The target is an alkyl transferase from Chlorophyta.

Target sequence: MPRHVAIIMDGNARWAAERGLPAGAGHERGVDALRRMVRCCGAWGVPAVTVFAFSQENWKRDRGEVDQLMALLERTLRDELPALVREGVRVSVMGDTGRVTPELRSAIAAAARATAHNTTLRLSVALSYGARQDIVSAARLLATKAAAGLIDPDDISEEVIADHLSSHYLPAAMREPDLLIRTSGEQRLSNFLLWEMAYTELYFSELMWPDFGEEELRQALHVYAARNRRFGHR

Starting binder sequence: MKKSRKERKRERKGRKIMKKLAKEFEKLFKKLQELGGWLGKEEAHQVLDSMILFKKNPTEENLELVLKNIENLKKILGLD

A model of the two together, with the target as the first chain:
């Protein structure tokens, strides 16, 4: 029903802490929840999902935790790739991948190439991502193109800027999320897709991400459908 | 004439080369975007920066820098 669902997968570490488990256990359960979410979206005909896996601000976390998260992301991407190919999921990463390990960067490139022709669902993973940084990068790229004579500054429009954001990977009709889901009770955007979400319906769940399943997704989509039937007069 | 004959010839050759470089860059940028838009983004900026330098001063040394940066971008994108 929505063409693009964006998700801030929050609460993994808190889920673990409440259970006396290390944060890594929460992150592992978060991967399981993501797998279920992707399968549900594919089965229900949601053609694009973008997930916020690691923000630009997350680099300030304890180095050991960051290293563990990077290793988990690499292992998960490599282990899940055969299933992603089989299930028709096209994978892309957005964010500043210059800060990730060469091994993770290689796994990202391999996954993107192996799934480039898949058509069931596009999964975009925001990794080392910040929307403000993405906008700055687009602005710098356009300024540099103009200085090189590749574009006239007078031709820079909203469409041209959108074409230079990481979300350009998505077809134009899908670039702007229709629905944002954020778990763990926080009600803010945290520098996620700020350009793309100008008109996005916002859905905030009190559940921690590891607990967010099929029924919770169905509820969010139902709420979205109810909101989308209203026309904004008065 | 404001410029020597030699300067005008060099500038015309430089403009032709810039058009070819621009077309090559746009092909690579489209591939970068197909792969997610962030893999190779720093290398794409390096290509553009070197193209600006070559546009201002179209020497063989500056052209070689553009071509080196293009090859680096191709390598990152898996296009050898």
């Amino acid at each position: 029903m929505p063409r693009h669902v964006a998700i801030i997968m929050d609460g993994n570490a808190r889920w673990a802490a409440e259970r006396g488990l290390p944060a890594g256990a929460g992150h592992e359960r978060g991967v399981d929840a993501l797998r279920r979410m992707v399968r549900c979206c594919g089965a229900w005909g949601v053609p694009a999902v973008t997930v916020f896996a690691f923000s630009q601000e997350n680099w300030k976390r304890d180095r050991g935790e960051v290293d563990q998260l990077m290793a988990l992301l690499e292992r998960t991407l490599r282990d899940e790739l055969p299933a992603l190919v089989r299930e028709g999921v096209r994978v892309s990463v957005m964010g500043d991948t210059g800060r990730v390990t060469p091994e993770l960067r290689s796994a990202i490139a391999a996954a993107a190439r192996a799934t480039a022709h898949n058509t069931t669902l596009r999964l975009s993973v925001a990794l080392s991502y910040g929307a403000r940084q993405d906008i700055v990068s687009a602005a710098r790229l356009l300024a540099t193109k103009a200085a090189a004579g590749l574009i006239d500054p007078d031709d820079i429009s909203e469409e041209v800027i959108a074409d230079h954001l990481s979300s350009h990977y998505l077809p134009a009709a899908m670039r702007e999320p229709d629905l944002l889901i954020r778990t763990s009770g926080e009600q803010r955007l945290s520098n996620f897709l700020l350009w793309e979400m100008a008109y996005t319906e916002l859905y905030f769940s009190e559940l921690m991400w590891p607990d967010f399943g099929e029924e919770e997704l169905r509820q969010a989509l139902h709420v979205y459908a109810a909101r989308n039937r209203r026309f904004g007069h008065r | 004439m404001k410029k020597s004959r030699k300067e005008r010839k060099r500038e015309r050759k430089g403009r032709k080369i810039m058009k070819k470089l621009a077309k090559e860059f746009e092909k690579l940028f489209k591939k970068l975007q197909e792969l997610g838009g962030w893999l190779g983004k720093e290398e794409a900026h390096q290509v553009l920066d070197s193209m600006i330098l070559f546009k201002k001063n179209p020497t063989e040394e500056n052209l070689e820098l553009v071509l080196k940066n293009i090859e680096n971008l191709k390598k990152i994108l898996g296009l050898d």

Nothing here has been tested in an assay, so every structure and every effect on binding is a computed prediction.

## Variant 1: Q33I

The Q33I variant's predicted affinity for the target is maintained relative to the template, the best design so far and for now the starting binder. Q33, in the binder's first helix, lies against target H168 and hydrogen-bonds to it and to the backbone of target D163. Isoleucine keeps the contact with H168 but cannot form those bonds, which suggests they are dispensable. The mutation is not kept.

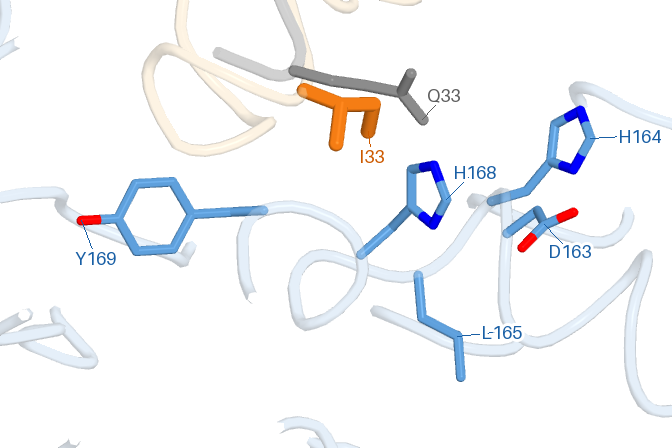
Q33I near target D163, H164 and H168, with the old side chain in gray, the new one in orange and target residues in blue. In every panel, a dashed line is a polar contact in that particular model; a bond that most other predictions lack is treated as absent in the text.

## Variant 2: E42K

With E42K, predicted binding is on par with that of the template. Neither glutamate nor lysine makes lasting contact with the target from this spot in the binder's second helix, which probably explains why reversing the charge matters so little. The template keeps E42.

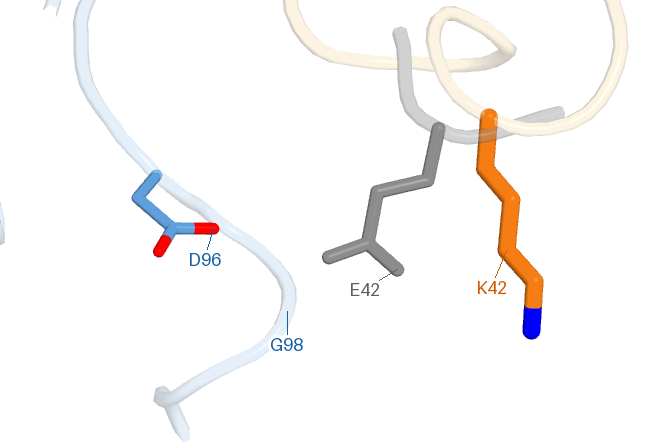
E42K, shown with target D96 and G98.

## Variant 3: L48D

The model estimates that L48D diminishes binding. L48, in the binder's second helix, rests against target T144 and K145, and with aspartate there the binder can no longer be placed reliably. A nearby lysine might seem to invite an acid, but the site probably needs nonpolar bulk, and a short, charged side chain is costly to shield from water. L48 stays.

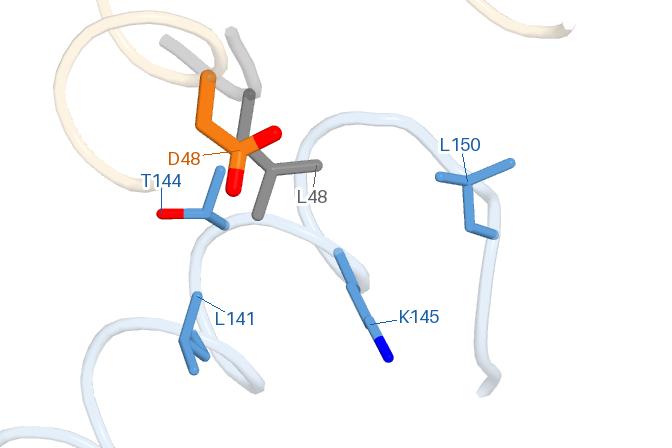
L48D amid target L141, T144, K145 and L150.

## Variant 4: E26Q

With E26Q, the binder is expected to bind about as tightly as the template. E26, in the first helix, forms a salt bridge with target K145, whereas the uncharged glutamine only grazes target L150. The bridge seems to contribute little, as is common for charge pairs that compete with water. The template is unchanged.

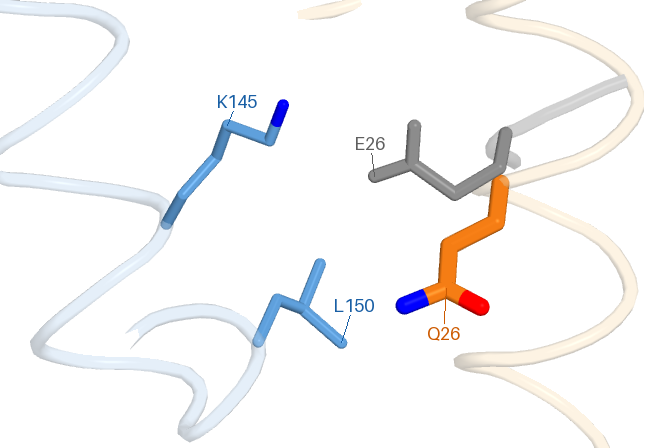
E26Q beside target K145 and L150.

## Variant 5: L35H+I52M

The L35H+I52M variant's computed affinity decreases. In the template, L35 in the first helix touches target A112, and I52 in the second sits against target T144, A147 and A148. The variant has no dependable modelled complex. Histidine brings polarity to a nonpolar contact, and methionine replaces a branched side chain with a more flexible one. Either could be responsible, and both are dropped.

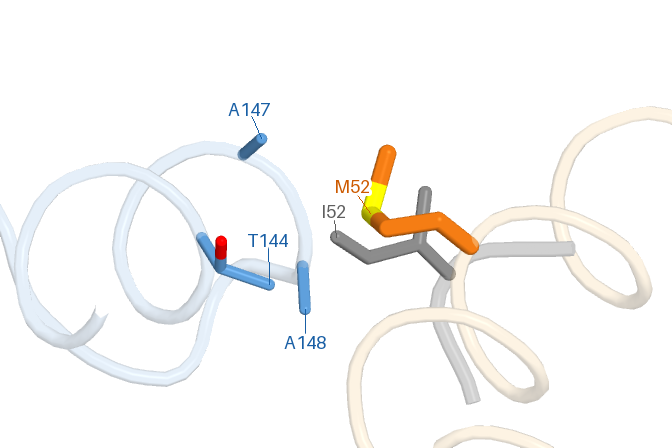
The I52M mutation with target T144, A147 and A148.

## Variant 6: Q33E

For Q33E, predicted binding is weaker than that of the template. Glutamine's contacts with target D163 and H168 give way to an uncertain binding mode. Since isoleucine is tolerated here, lost hydrogen bonds alone are an unlikely cause. The negative charge is a better candidate, as it would sit near the backbone carbonyl and acidic side chain of D163. Q33 is retained.

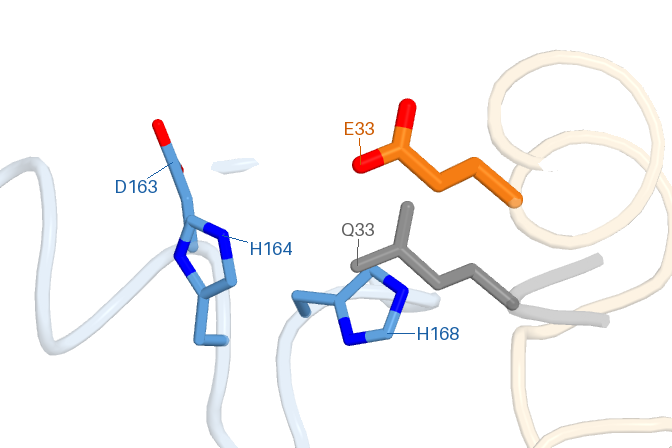
Q33E next to target D163, H164 and H168.

## Variant 7: I52E

The model estimates that I52E weakens binding, and it cannot settle on a position for the binder. Isoleucine covers the small side chains of target T144, A147 and A148. That largely nonpolar patch offers no positive partner for glutamate, so the charge probably spoils a hydrophobic contact. I52 remains in the template.

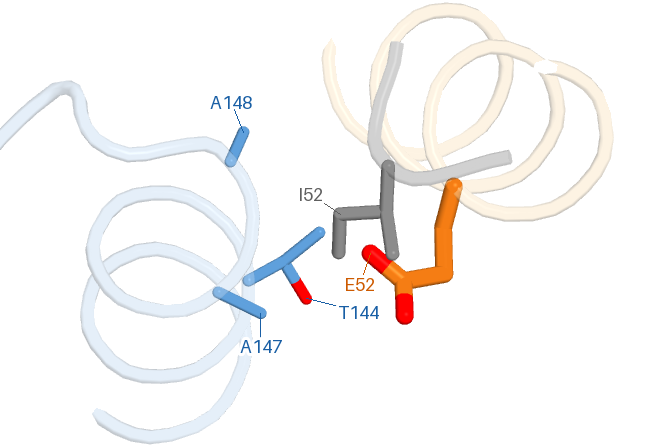
I52E facing target T144, A147 and A148.

## Variant 8: F25M+L35V

With F25M+L35V, the binder is expected to bind less tightly. In the template's first helix, F25 brushes target K145 and L150, while L35 meets target A112. The variant's placement is too uncertain to read new contacts from. Both replacements are nonpolar but smaller, so they may leave gaps at the interface or within the binder. Their effects cannot be separated, and neither is carried forward.

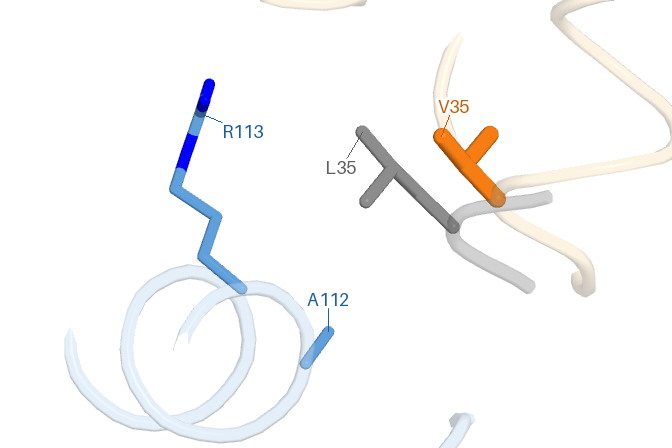
The L35V mutation near target A112 and R113.

## Variant 9: E34V

The E34V variant's predicted affinity holds steady. Position 34, in the binder's first helix, hydrogen-bonds to target R90 through its backbone, and valine does the same. A main-chain bond can survive a very different side chain, which fits the outcome. The mutation is not adopted.

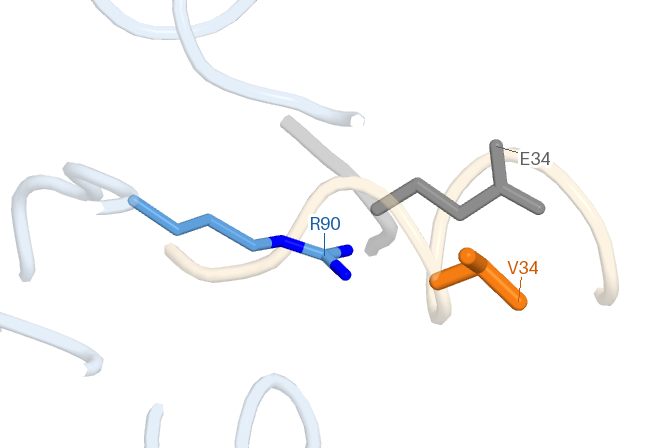
E34V alongside target R90.

## Variant 10: K41Q+H45K

For K41Q+H45K, modelled binding is comparable to the template's. In the second helix, K41 makes a salt bridge with target D134 and a hydrogen bond to target S137, and H45 lies against target R140 and L141. After mutation, Q41 only skims target L141 and H168, and K45 has no stable contact. The contacts do not explain why these losses cost so little. The template stays as it is.

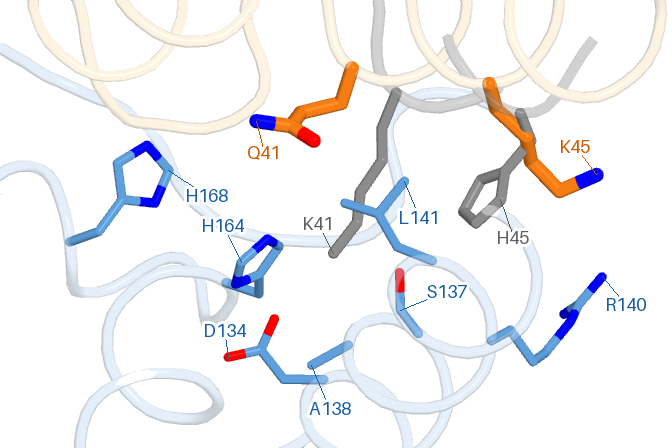
K41Q+H45K with target D134, S137, R140, L141 and H168.

## Variant 11: F29L

The model estimates that F29L reduces binding. F29 reaches from the binder's first helix to target L141 and H164, and with leucine no reliable complex emerges. Leucine is hydrophobic too, so the site probably depends on the size or flat face of the aromatic ring. F29 is kept.

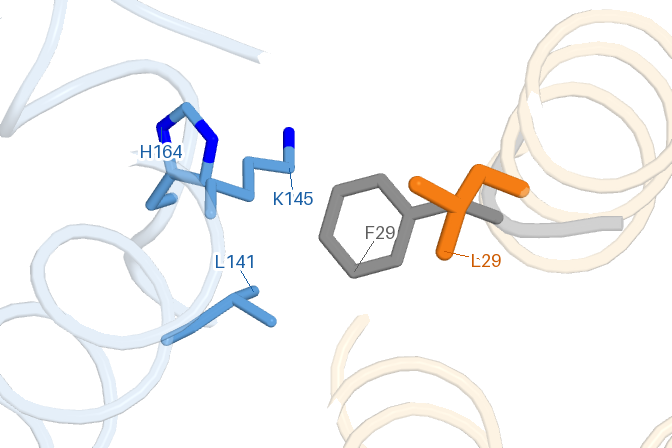
F29L among target L141, K145 and H164.

## Variant 12: W38L+K55M

With W38L+K55M, the binder is expected to bind just as tightly. W38, in the loop between the first two helices, lies along target M94, G95, D96 and D134 and hydrogen-bonds to target S166. Leucine gives up D134 and S166, but stays on the M94 to D96 stretch and adds target T97.

In the second helix, M55 keeps lysine's contact with target A148 but loses its hydrogen bond to the backbone of target A147. The remaining close contacts may be enough at both sites, though opposing effects could also cancel. Neither mutation is kept.

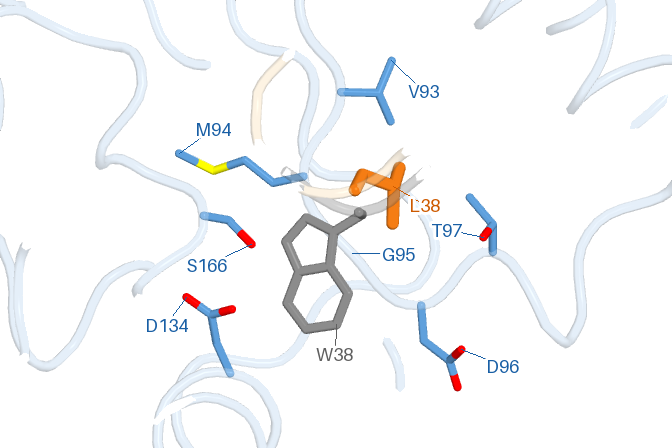
The W38L mutation with target M94, G95, D96, T97, D134 and S166.

## Variant 13: W38L+I52E

The W38L+I52E variant's predicted affinity falls. With the binder's position unresolved, it is unclear what replaces the contacts of W38 around target G95 or of I52 around target A147. I52E is unfavorable by itself, while W38L is tolerated alongside K55M, so the glutamate is the likelier cause. Both are discarded.

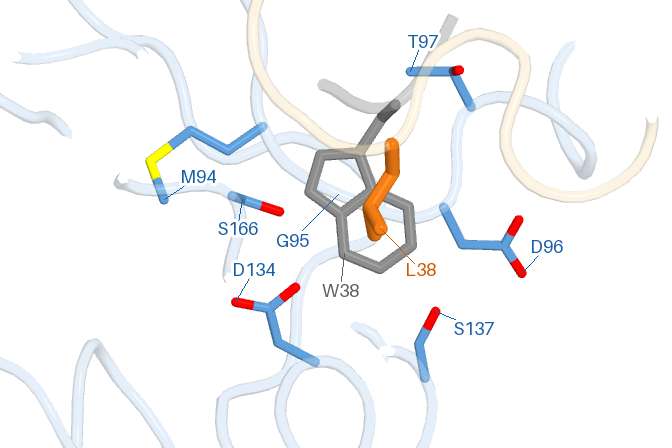
The W38L mutation near target M94, G95, D96, D134 and S166.

## Variant 14: L39V+D49Y

For L39V+D49Y, predicted binding is much stronger than that of the template. In the binder's loop, L39 touches target A109, whereas valine makes only glancing contact with target T97. In the second helix, D49 forms a salt bridge with target R140, and tyrosine trades it for a seat against target T144.

The ring plausibly extends the nonpolar surface that binder L48 and I52 present to this target helix. The shorter valine might also let the loop settle differently, and since the mutations come together, neither can be credited alone. This variant becomes the template.

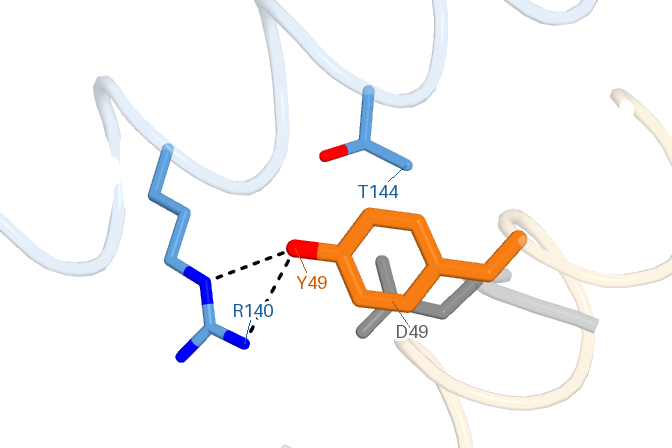
The D49Y mutation beside target R140 and T144.

## Variant 15: A22E+L77Q

The model estimates that A22E+L77Q diminishes binding relative to the new template. In the first helix, E22 touches target L150 just as alanine does. L77, in the third helix, has no persistent target contact, and glutamine there only brushes target R113. Elsewhere, the backbone of binder L35 gains a hydrogen bond to target S92, and binder E26 loses its salt bridge with target K145.

That bridge is an unlikely explanation, given E26Q. An acid may be unwelcome beside L150, or losing L77 may loosen the binder's own fold. Neither mutation is retained.

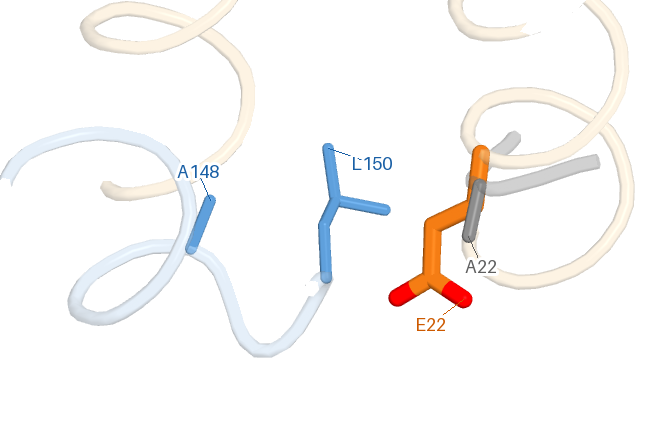
The A22E mutation near target A148 and L150.

## Variant 16: A22K

With A22K, the binder is expected to bind more tightly. Alanine reaches only target L150, while lysine lies along both G149 and L150 in this target loop and hydrogen-bonds to the backbone of G149. Lysine's hydrocarbon stem can cover nonpolar surface while its amine donates to a carbonyl, which glutamate cannot do.

Binder W38 also gains close contact with target H164 and S166, and binder E26 leaves its salt bridge with target K145 to rest on L150. A22K joins the template.

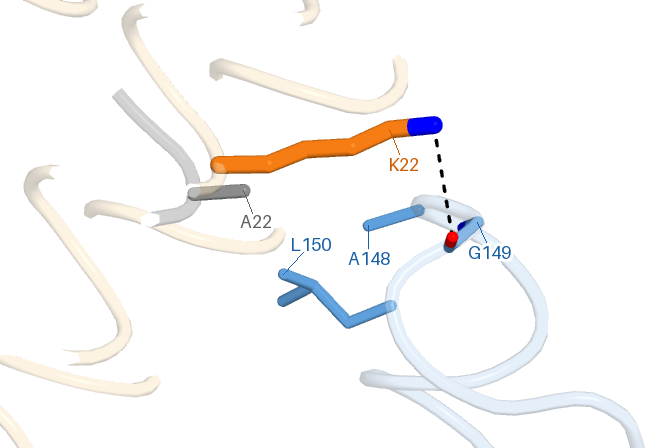
A22K with target A148, G149 and L150.

## Variant 17: H45F

The H45F variant's predicted affinity increases. Phenylalanine keeps histidine's contacts with target R140 and L141 and extends to target T144. The larger, less polar ring probably better suits the leucine, the threonine methyl group and the arginine's stem. The neutral result for K41Q+H45K fits if histidine contributes little to begin with. H45F is carried forward.

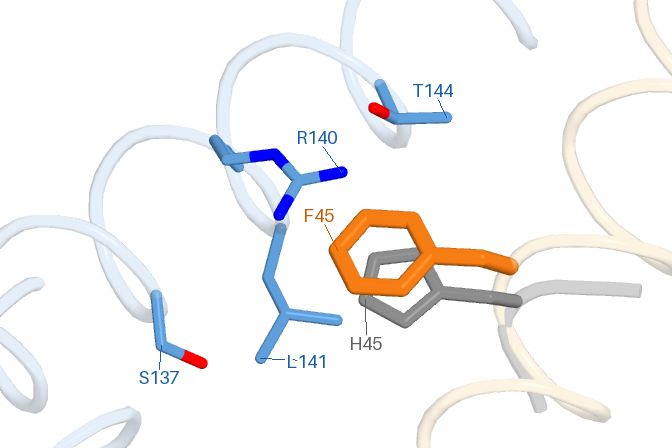
H45F against target R140, L141 and T144.

## The resulting design

The best design overall is A22K+L39V+H45F+D49Y. It is predicted to bind far more strongly than the starting binder, with a confidently modelled interface.

Final binder sequence: MKKSRKERKRERKGRKIMKKLKKEFEKLFKKLQELGGWVGKEEAFQVLYSMILFKKNPTEENLELVLKNIENLKKILGLD

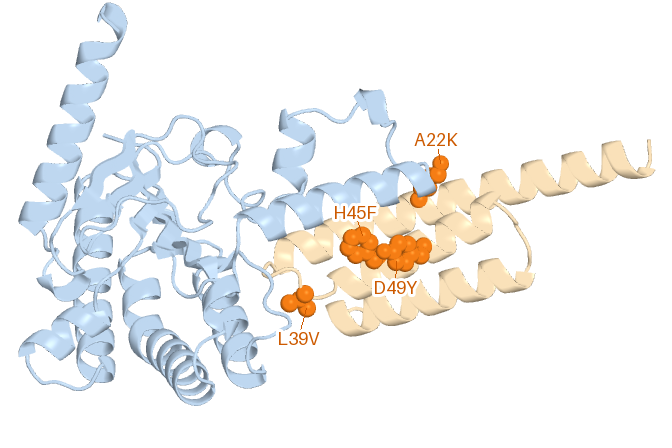
The whole final complex, with the target in pale blue, the binder in pale orange and side chains that differ from the start as orange spheres.

## What the target wants

The predictions favor broad nonpolar coverage of the target helix from R140 to A148. Binder F29, F45, L48, Y49 and I52 supply it, with aromatic rings at 29 and 45 and branched hydrophobic side chains at 48 and 52. Tyrosine at 49 is favored together with valine at 39. At the adjoining target loop, they favor lysine at binder position 22, which reaches the G149 backbone and joins binder F25 and E26 against L150.

On the other side of the final interface, binder G37 hydrogen-bonds with target T97, W38 contacts target D96, L141, H164 and S166, and K41 bonds to target D96 and S137. Positions 38 and 41 appear more forgiving, though each is varied only in combination. Swaps at 26, 34 and 42 make little difference, and 33 accepts glutamine or isoleucine.

The predictions disfavor acids at binder positions 33, 48 and 52, and leucine in place of F29. L35H+I52M, F25M+L35V and A22E+L77Q are disfavored as pairs. Overall, the modelled binding seems to depend more on well-fitted nonpolar contact than on preserving the starting salt bridges.